The target is a Roadblock/LAMTOR2 domain-containing protein from Desulfonauticus.

Target sequence: MSNILDRLTSLEGVKGVWISVGGRKKSKILLSLDDRVKEQLEQVVNYCQEIVKGEKIVLGCKTEYDFFLINVFSSDTYVVVWAGETIDSAILKMEIDIILEEFFENNKSLFKKFKFW

Starting minibinder sequence: MDLEEILKELEEAFDKYKEEGGEDDEFEVRFNIDGKPIIFSIDLKGDDEREKKIFKIFLELIKVFVAKNSDDEELPEEAEILIEELE

Predicted starting complex, target first:
Amino acid sequence: MSNILDRLTSLEGVKGVWISVGGRKKSKILLSLDDRVKEQLEQVVNYCQEIVKGEKIVLGCKTEYDFFLINVFSSDTYVVVWAGETIDSAILKMEIDIILEEFFENNKSLFKKFKFW
Amino acid sequence: MDLEEILKELEEAFDKYKEEGGEDDEFEVRFNIDGKPIIFSIDLKGDDEREKKIFKIFLELIKVFVAKNSDDEELPEEAEILIEELE
């Protein structure tokens, strides 16, 4: 739990991370987020949790100042990453995806990618 | 055109794309508000019913940021739908 928070917040530009794993919620927030935006994003996550099945749901938003990446894995497991003004959100998303794969998508996926033999 | 009409047009464009056999897993929607872009992205995977539900949630995400960033009466002057292929 805390290891993934530390890894995500260590990525360049990340301003906050909100996570739920099996319903246990934690966050590491480096800058204040507007309360209305936070509430509305929580509502979007709730909508995703109500319908998520099998495949995860991924949503993104990039503004002039912010980048948000929302991953909802199941009804009780999600990760929201908030980053600031980033030069290349595609690279940041790729870095986030690698971390999420290691933590949530288990060792089978990792072996397949690296093909140790 | 107000935000709700833009969102309805986005939903209709998505429905038409799927009716025409569109296979892309990723969509982007780009808004320009006073020359400032806001880009929304979504990964659509699964059957058509799941994709439609996810797309409706995607529209709710758009409302969060487009309504918030429009402090004056004028809504986004342009909206673009960009379809990107995975790989």

All structures and binding changes here come from a computer model's assessment of predicted interfaces, not from measurements.

## Step 1

Q: What happens when the starting binder receives D43T in its second strand, with V64A and A67Q in its second helix?

A: Predicted affinity falls. Binder Thr43 keeps the backbone hydrogen bond to target Val58 but lacks the packing Asp43 had there. Ala64 loses Val64's contact with target Gln40, and position 67 makes no lasting contact either way. Binder Lys53 also leaves target Ile51, and binder Lys68 loses its salt bridge to target Asp34. A sparser interface probably explains the decline, and the starting design remains the parent sequence.

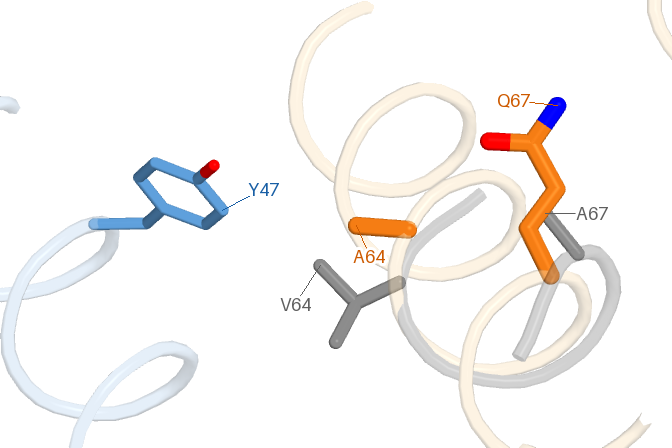
V64A and A67Q with target Tyr47, the old binder overlaid on the new pose; old side chains are gray, new ones orange and target residues blue. The close-ups each come from a single predicted structure, whose polar contacts are dashed; the text counts only contacts that most of the models share.

## Step 2

Q: How does the binder fare with S41T in the second strand alongside V64A?

A: The pair is predicted to impair binding and is dropped. Binder Thr41 preserves the backbone pairing with target Gly60, while Ala64 packs against and hydrogen-bonds to target Gln40. Binder Asp43 gains a salt bridge to target Lys93, but the binder's contacts with target Ile51 and Asp34 disappear again. Those indirect losses may outweigh the gains.

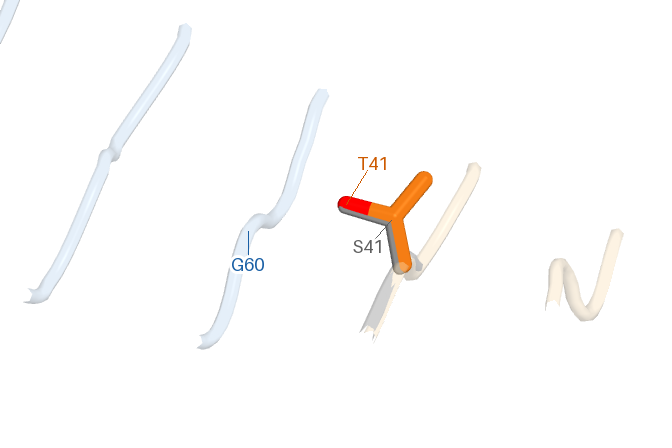
S41T beside target Gly60.

## Step 3

Q: What follows from I38V and I42V in the second strand, plus R50M in the second helix?

A: This is a poorer predicted binder, so the parent sequence stands. The valines still pack on target Thr63 and Leu59, respectively. Binder Arg50 lay against target Glu55 and hydrogen-bonded to its backbone; methionine has no side-chain donor and makes no stable contact. The pose moves, and binder Lys36 loses its salt bridge to target Glu64. Losing polar anchors at both ends of the strand pairing is a plausible cause.

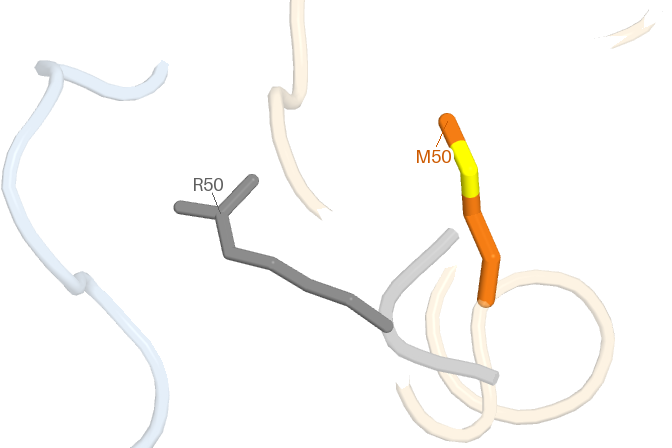
R50M, with the old binder superimposed on the new pose and no target residue near enough to draw.

## Step 4

Q: What is the effect of K36R and I42V, both in the second strand?

A: Predicted affinity rises, and both mutations enter the parent sequence. Binder Arg36 retains lysine's packing and salt bridge with target Glu64, and Val42 still sits on target Leu59. Arginine's broad guanidinium group may suit the carboxylate better, but the contacts do not explain the gain: binder Leu61 actually eases off target Leu59, and binder Lys68 loses target Asp34. Neither mutation can be credited alone.

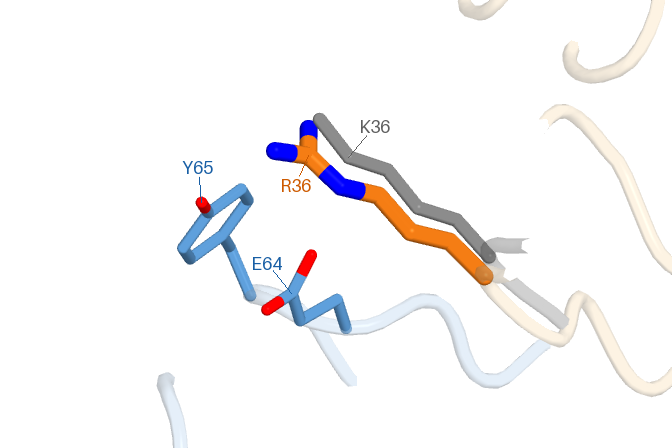
K36R with target Glu64 and Tyr65.

## Step 5

Q: What do E51V and A67Q, in the second helix, do to the parent sequence?

A: They are predicted to be severely damaging and are discarded. Neither binder position holds a target contact before or after. Binder Phe65 gives up target Leu41 and picks up target Thr63, perhaps because the helix settles differently, but this small exchange hardly accounts for so large a decline.

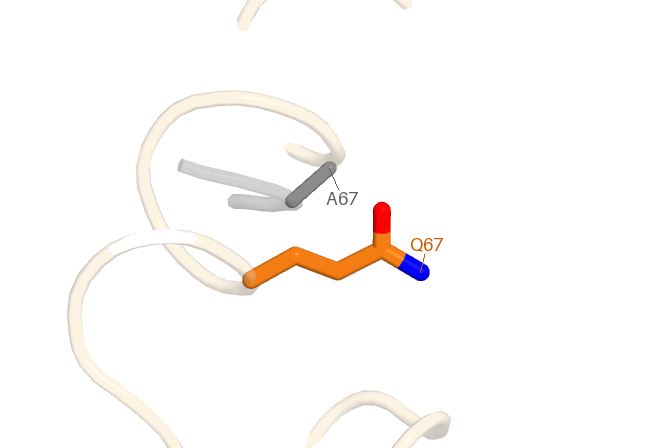
A67Q, with no target residue within drawing range.

## Step 6

Q: How does the strand mutation I39V combine with the helix mutations I57D and E60N?

A: Predicted affinity falls steeply, with no reliable pose, and the parent sequence is kept. Binder Ile39 paired with the backbone of target Lys62, Glu60 rested on target Tyr47, and Ile57 packed against target Tyr47, Cys48 and Ile51. Aspartate at 57 is the likeliest problem, since burying a charge in that nonpolar patch would strip away its water without supplying a partner.

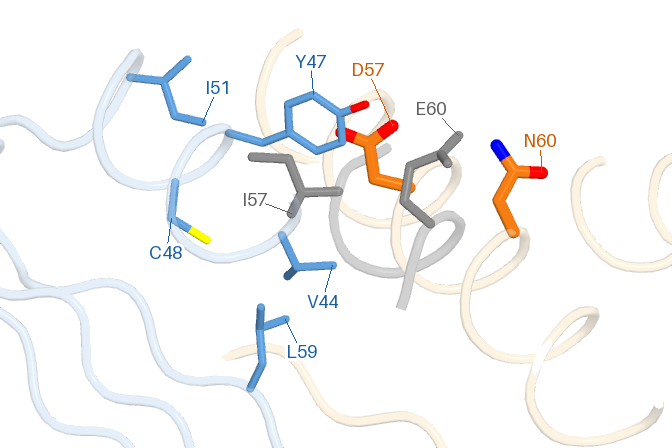
I57D and E60N overlaid on the earlier pose, with target Val44, Tyr47, Cys48, Ile51 and Leu59.

## Step 7

Q: What comes of F58L and E60D in the second helix?

A: The variant is a far poorer predicted binder and is set aside. Binder Phe58 covered target Leu59, and Glu60 lay against target Tyr47. Both replacements are smaller: leucine may leave a gap, while aspartate offers less carbon chain to an aromatic ring. The model cannot place the complex dependably, so these explanations are tentative.

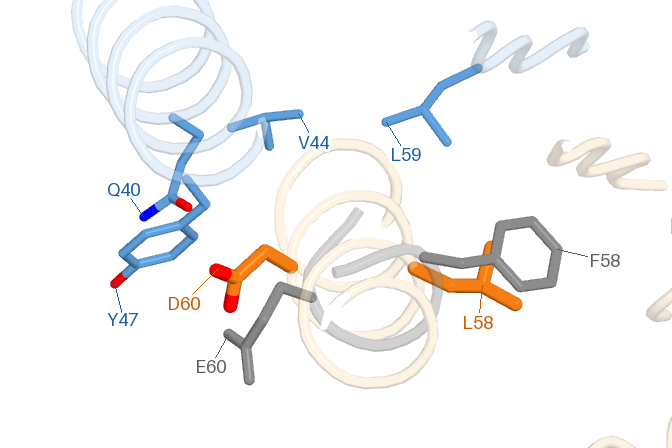
E60D and F58L with target Gln40, Val44, Tyr47 and Leu59.

## Step 8

Q: How does the binder respond to F40N in the second strand, K45Y in the following loop and F65V in the second helix?

A: Together they are predicted to impair binding greatly, and none is retained. Binder Phe40 packed on target Cys61, Lys45 on target Glu55, and Phe65 on target Val37, Leu41, Cys61 and Phe68. No trustworthy pose remains. Removing two aromatic rings around Cys61 may hollow out the interface, and tyrosine cannot complement Glu55's charge, but the effects cannot be separated.

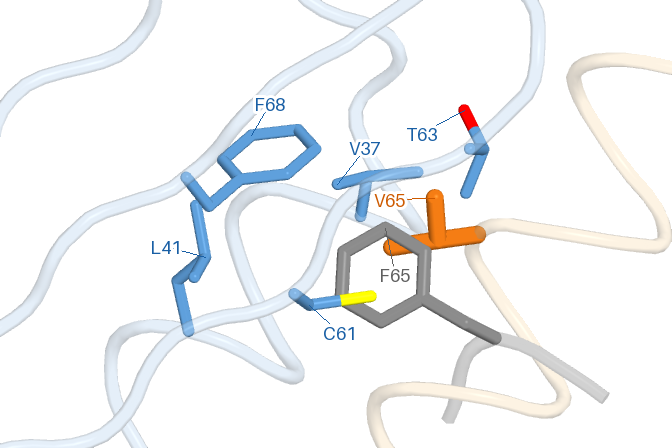
F65V with target Val37, Leu41, Cys61, Thr63 and Phe68.

## Step 9

Q: What happens with I39D and F40N, neighbors in the second strand?

A: Predicted affinity drops sharply, and the parent sequence continues unchanged. Binder Ile39 made a backbone hydrogen bond with target Lys62, and Phe40 packed on target Cys61; the variant has no well-defined pose. Aspartate and asparagine are both poor strand formers, so they may disturb the backbone pairing as well as remove nonpolar surface.

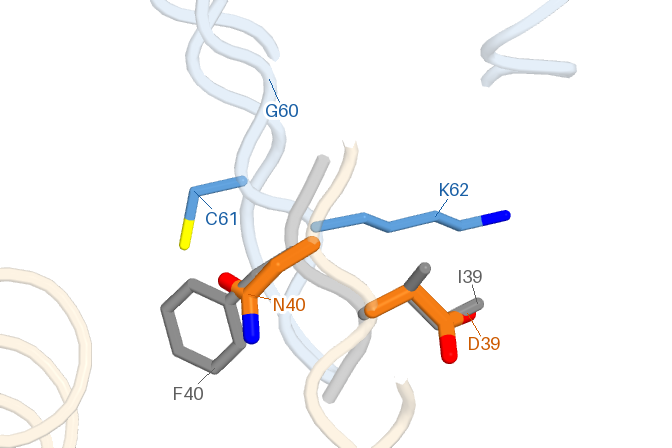
I39D and F40N beside target Gly60, Cys61 and Lys62.

## Step 10

Q: What is the result of R36Y and S41H in the strand, with I54F in the helix?

A: The set is predicted to be very damaging and is not adopted. Tyrosine cannot reproduce binder Arg36's salt bridge to target Glu64. Histidine adds bulk where binder Ser41 paired with target Gly60, as does phenylalanine where binder Ile54 met target Ile57. Lost charge and crowding could both contribute, though no credible pose is available to check.

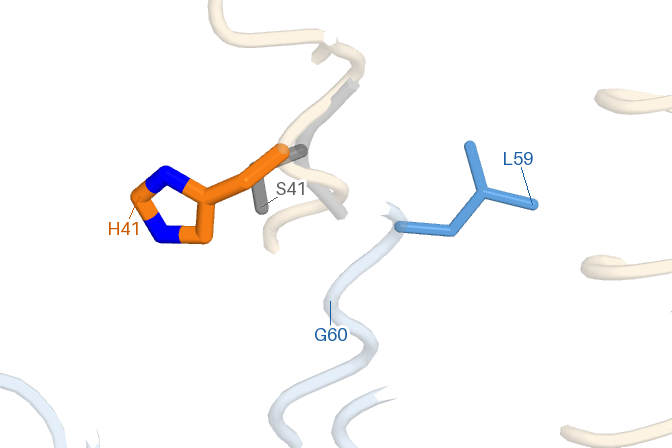
S41H with target Leu59 and Gly60.

## Step 11

Q: Where does the strand mutation R36N lead when joined by the helix mutations R50Y and F58V?

A: It leads to a much poorer predicted binder, which is rejected. The mutations remove the binder arginines that engaged target Glu64 and Glu55, and shrink the residue covering target Leu59. The binding mode becomes uncertain, perhaps because charge complementarity and central packing suffer together.

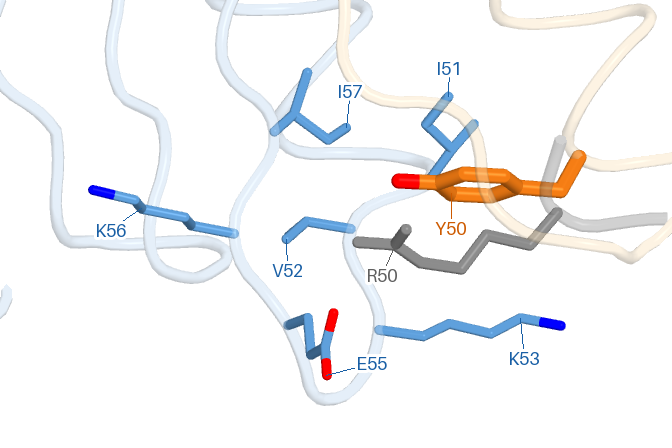
R50Y with target Ile51, Val52, Lys53, Glu55, Lys56 and Ile57.

## Step 12

Q: What do I38V and F40Y in the strand, plus K53R in the helix, produce?

A: Predicted affinity falls a long way, leaving the parent sequence in place. Binder Ile38, Phe40 and Lys53 packed on target Thr63, Cys61 and Ile51, respectively, and the variant cannot be positioned with confidence. All the swaps are conservative, but tyrosine's hydroxyl may fit badly near Cys61. That would agree with the asparagine variants, which also put a polar group at position 40.

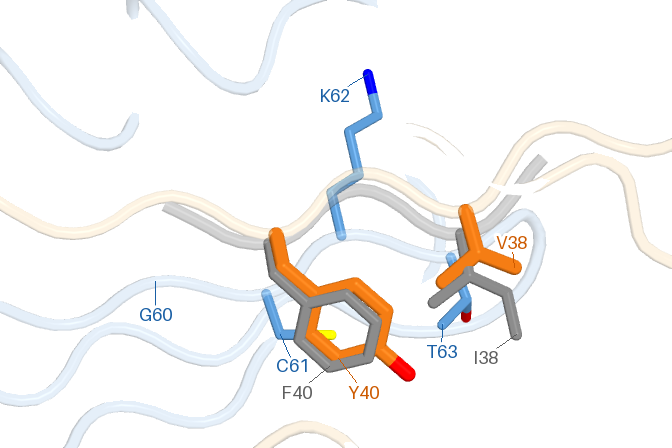
I38V and F40Y with target Gly60, Cys61, Lys62 and Thr63.

## Step 13

Q: How do R36F in the strand and F58Y in the helix affect the design?

A: They are predicted to impair binding severely and go no further. Phenylalanine removes the binder's positive charge facing target Glu64, while tyrosine adds a hydroxyl to the ring that packed on target Leu59. No convincing pose emerges. Either mutation could be responsible, and each fits the pattern of earlier losses at its position.

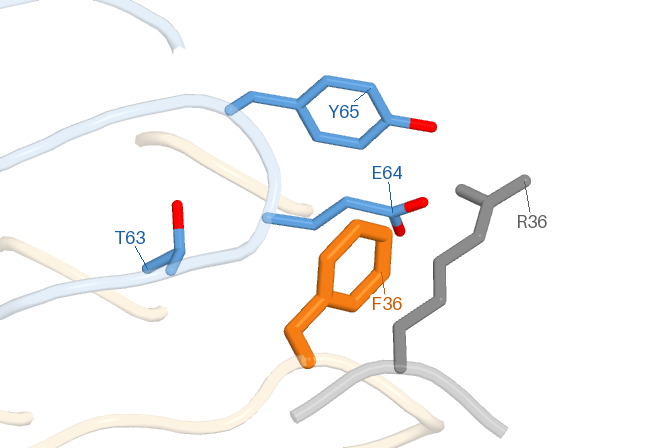
R36F with target Thr63, Glu64 and Tyr65.

## Step 14

Q: What about S41G in the strand, K45M in the loop and L61I in the helix?

A: This combination is predicted to be highly damaging, and the parent sequence stays. Glycine may loosen the binder strand opposite target Gly60, and methionine removes the charge beside target Glu55. Binder Leu61 only grazed target Leu41, Val44, Leu59, Gly60 and Ile70, but isoleucine's branching near the backbone could strain the helix. With the pose unresolved, the cause is too.

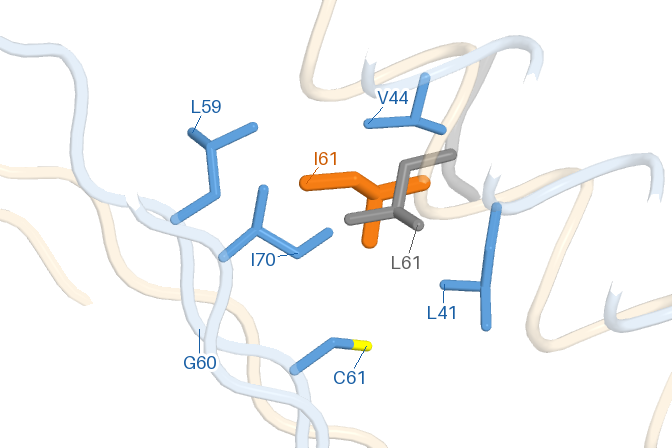
L61I among target Leu41, Val44, Leu59, Gly60, Cys61 and Ile70.

## Step 15

Q: What happens when I38V and S41T in the strand accompany R50M in the helix?

A: Predicted affinity falls heavily, and the variant is dropped. Binder Thr41 adds a hydrogen bond to the backbone of target Gly60, but Val38 leaves target Thr63 and Met50 lets go of target Glu55. In the altered pose, binder Arg36 loses target Glu64, and binder Lys53 approaches the like-charged target Lys53. As in step 3, losing both polar anchors probably outweighs the new contacts.

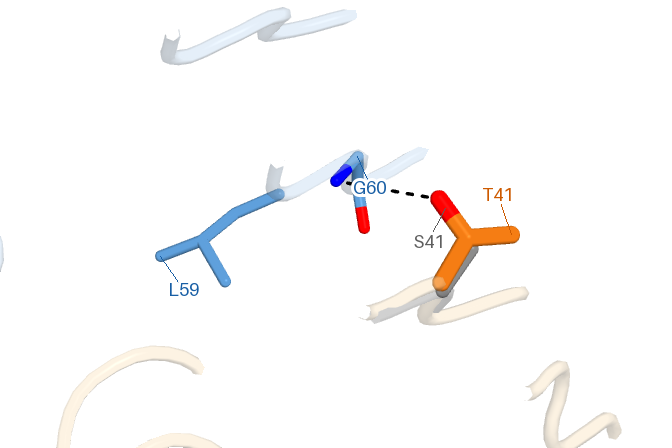
S41T next to target Leu59 and Gly60.

## Step 16

Q: How does the design fare with V42A in the strand and I57V and N69M in the helix?

A: It is a far poorer predicted binder, so nothing carries forward. Binder Ala42 only brushes target Val58 and Leu59, where valine packed on Leu59. Binder Val57 keeps target Tyr47 but loses Cys48 and Ile51; position 69 stays out of steady contact. Binder Leu61 packs more closely and Lys68 regains target Asp34, apparently too little to offset the smaller side chains.

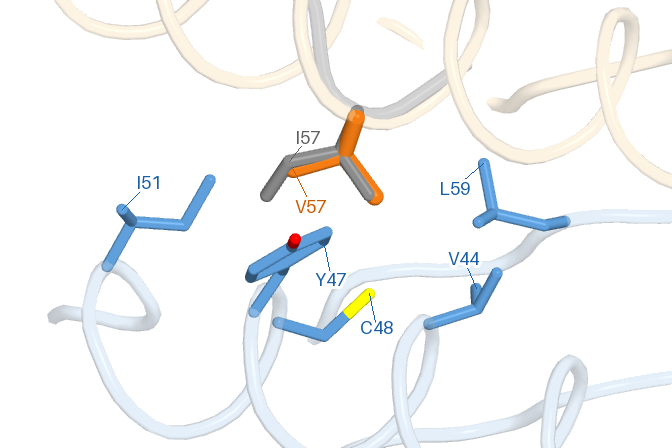
I57V with target Val44, Tyr47, Cys48, Ile51 and Leu59.

## Step 17

Q: What is the effect of the adjacent helix mutations I57V and F58M?

A: They are predicted to be strongly damaging and are not kept. Binder Ile57 spanned target Tyr47, Cys48 and Ile51, while Phe58 covered target Leu59; the variant yields no dependable pose. Valine is shorter and methionine more flexible than what they replace, suggesting that this surface needs a matching shape as well as nonpolar character.

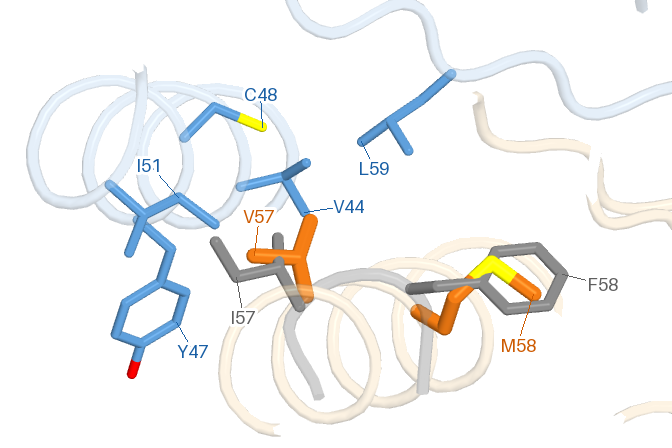
I57V and F58M facing target Val44, Tyr47, Cys48, Ile51 and Leu59.

## Step 18

Q: What results from I38V in the strand, E60M in the second helix and P76K in the third?

A: The trio is predicted to improve binding and joins the parent sequence. Binder Glu60 packed only on target Tyr47, whereas Met60 also reaches Gln43 and Val44, as suits a long, uncharged side chain. Binder Lys76 makes a contact proline lacked, packing on target Arg36 despite their like charges. Val38 leaves target Thr63 and merely skims Lys62.

The pose shifts: binder Ile39 and Leu44 gain packing on target Lys62 and Ile57, respectively, while binder Arg50 loses its hydrogen bond to target Glu55, Ile54 leaves target Ile57, and binder Ile57 leaves target Ile51. Met60 is a plausible contributor, but is never tested alone.

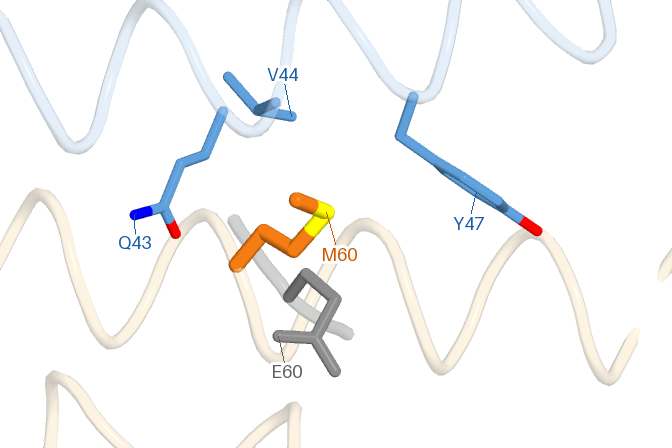
E60M against target Gln43, Val44 and Tyr47.

## Step 19

Q: What do K53R and F65V, both in the second helix, do to this parent sequence?

A: They are predicted to be tolerated, with essentially no change, and the parent sequence is retained. Binder Arg53 packs on target Ile51 as lysine did, though near the positive target Lys53. Binder Val65 keeps Phe65's contact with target Thr63. In this pose the ring has already left its earlier nonpolar partners, which may explain why valine suffices.

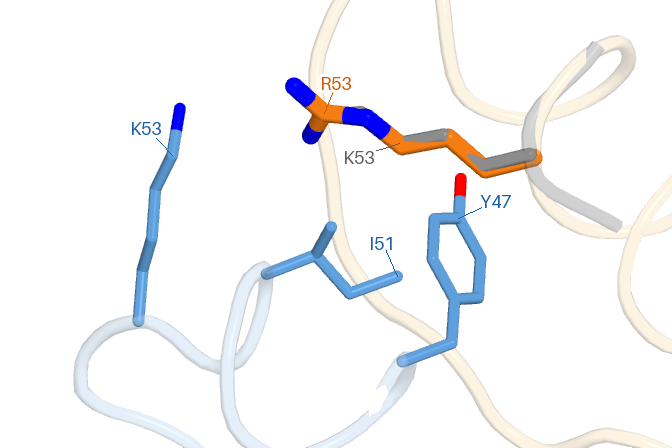
K53R with target Tyr47, Ile51 and Lys53.

## What the predictions favor

The best design comes from step 18. It carries K36R, I38V, I42V, E60M and P76K, and is a far better predicted binder than the start.

Final sequence: MDLEEILKELEEAFDKYKEEGGEDDEFEVRFNIDGRPVIFSVDLKGDDEREKKIFKIFLMLIKVFVAKNSDDEELKEEAEILIEELE

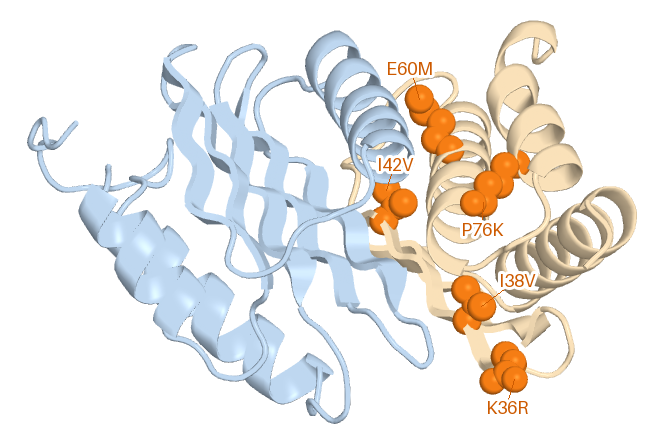
The final complex, with the target pale blue, the binder pale orange and side chains that differ from the start as orange spheres.

The predictions favor a binder strand whose positions 39, 41 and 43 pair with the backbone of target Lys62, Gly60 and Val58. Between them, binder Phe40 covers target Cys61, and a branched nonpolar residue at 42, valine in the best design, covers target Leu59.

Against the target's helix, they favor isoleucine at binder position 57 for Tyr47 and Cys48, and a long nonpolar residue such as methionine at 60 for Gln43, Val44 and Tyr47. Binder Phe58 appears worth keeping, possibly for internal support, as every variant replacing it fares much worse. Position 65 seems more forgiving in the final pose.

Complementary charges line the rim: binder Arg36 lies against target Glu64, while salt bridges join binder Lys45 to target Glu55, Lys68 to target Asp66, and Glu73 and Glu80 to target Arg36.

Because mutations always come in groups, the cautions are inferences. The predictions disfavor polar groups at binder positions 40, 57 and 58, alanine at 42, valine at 57, short polar residues at 60, replacing Ser41, and removing the positive charge at 36, 45 or 50.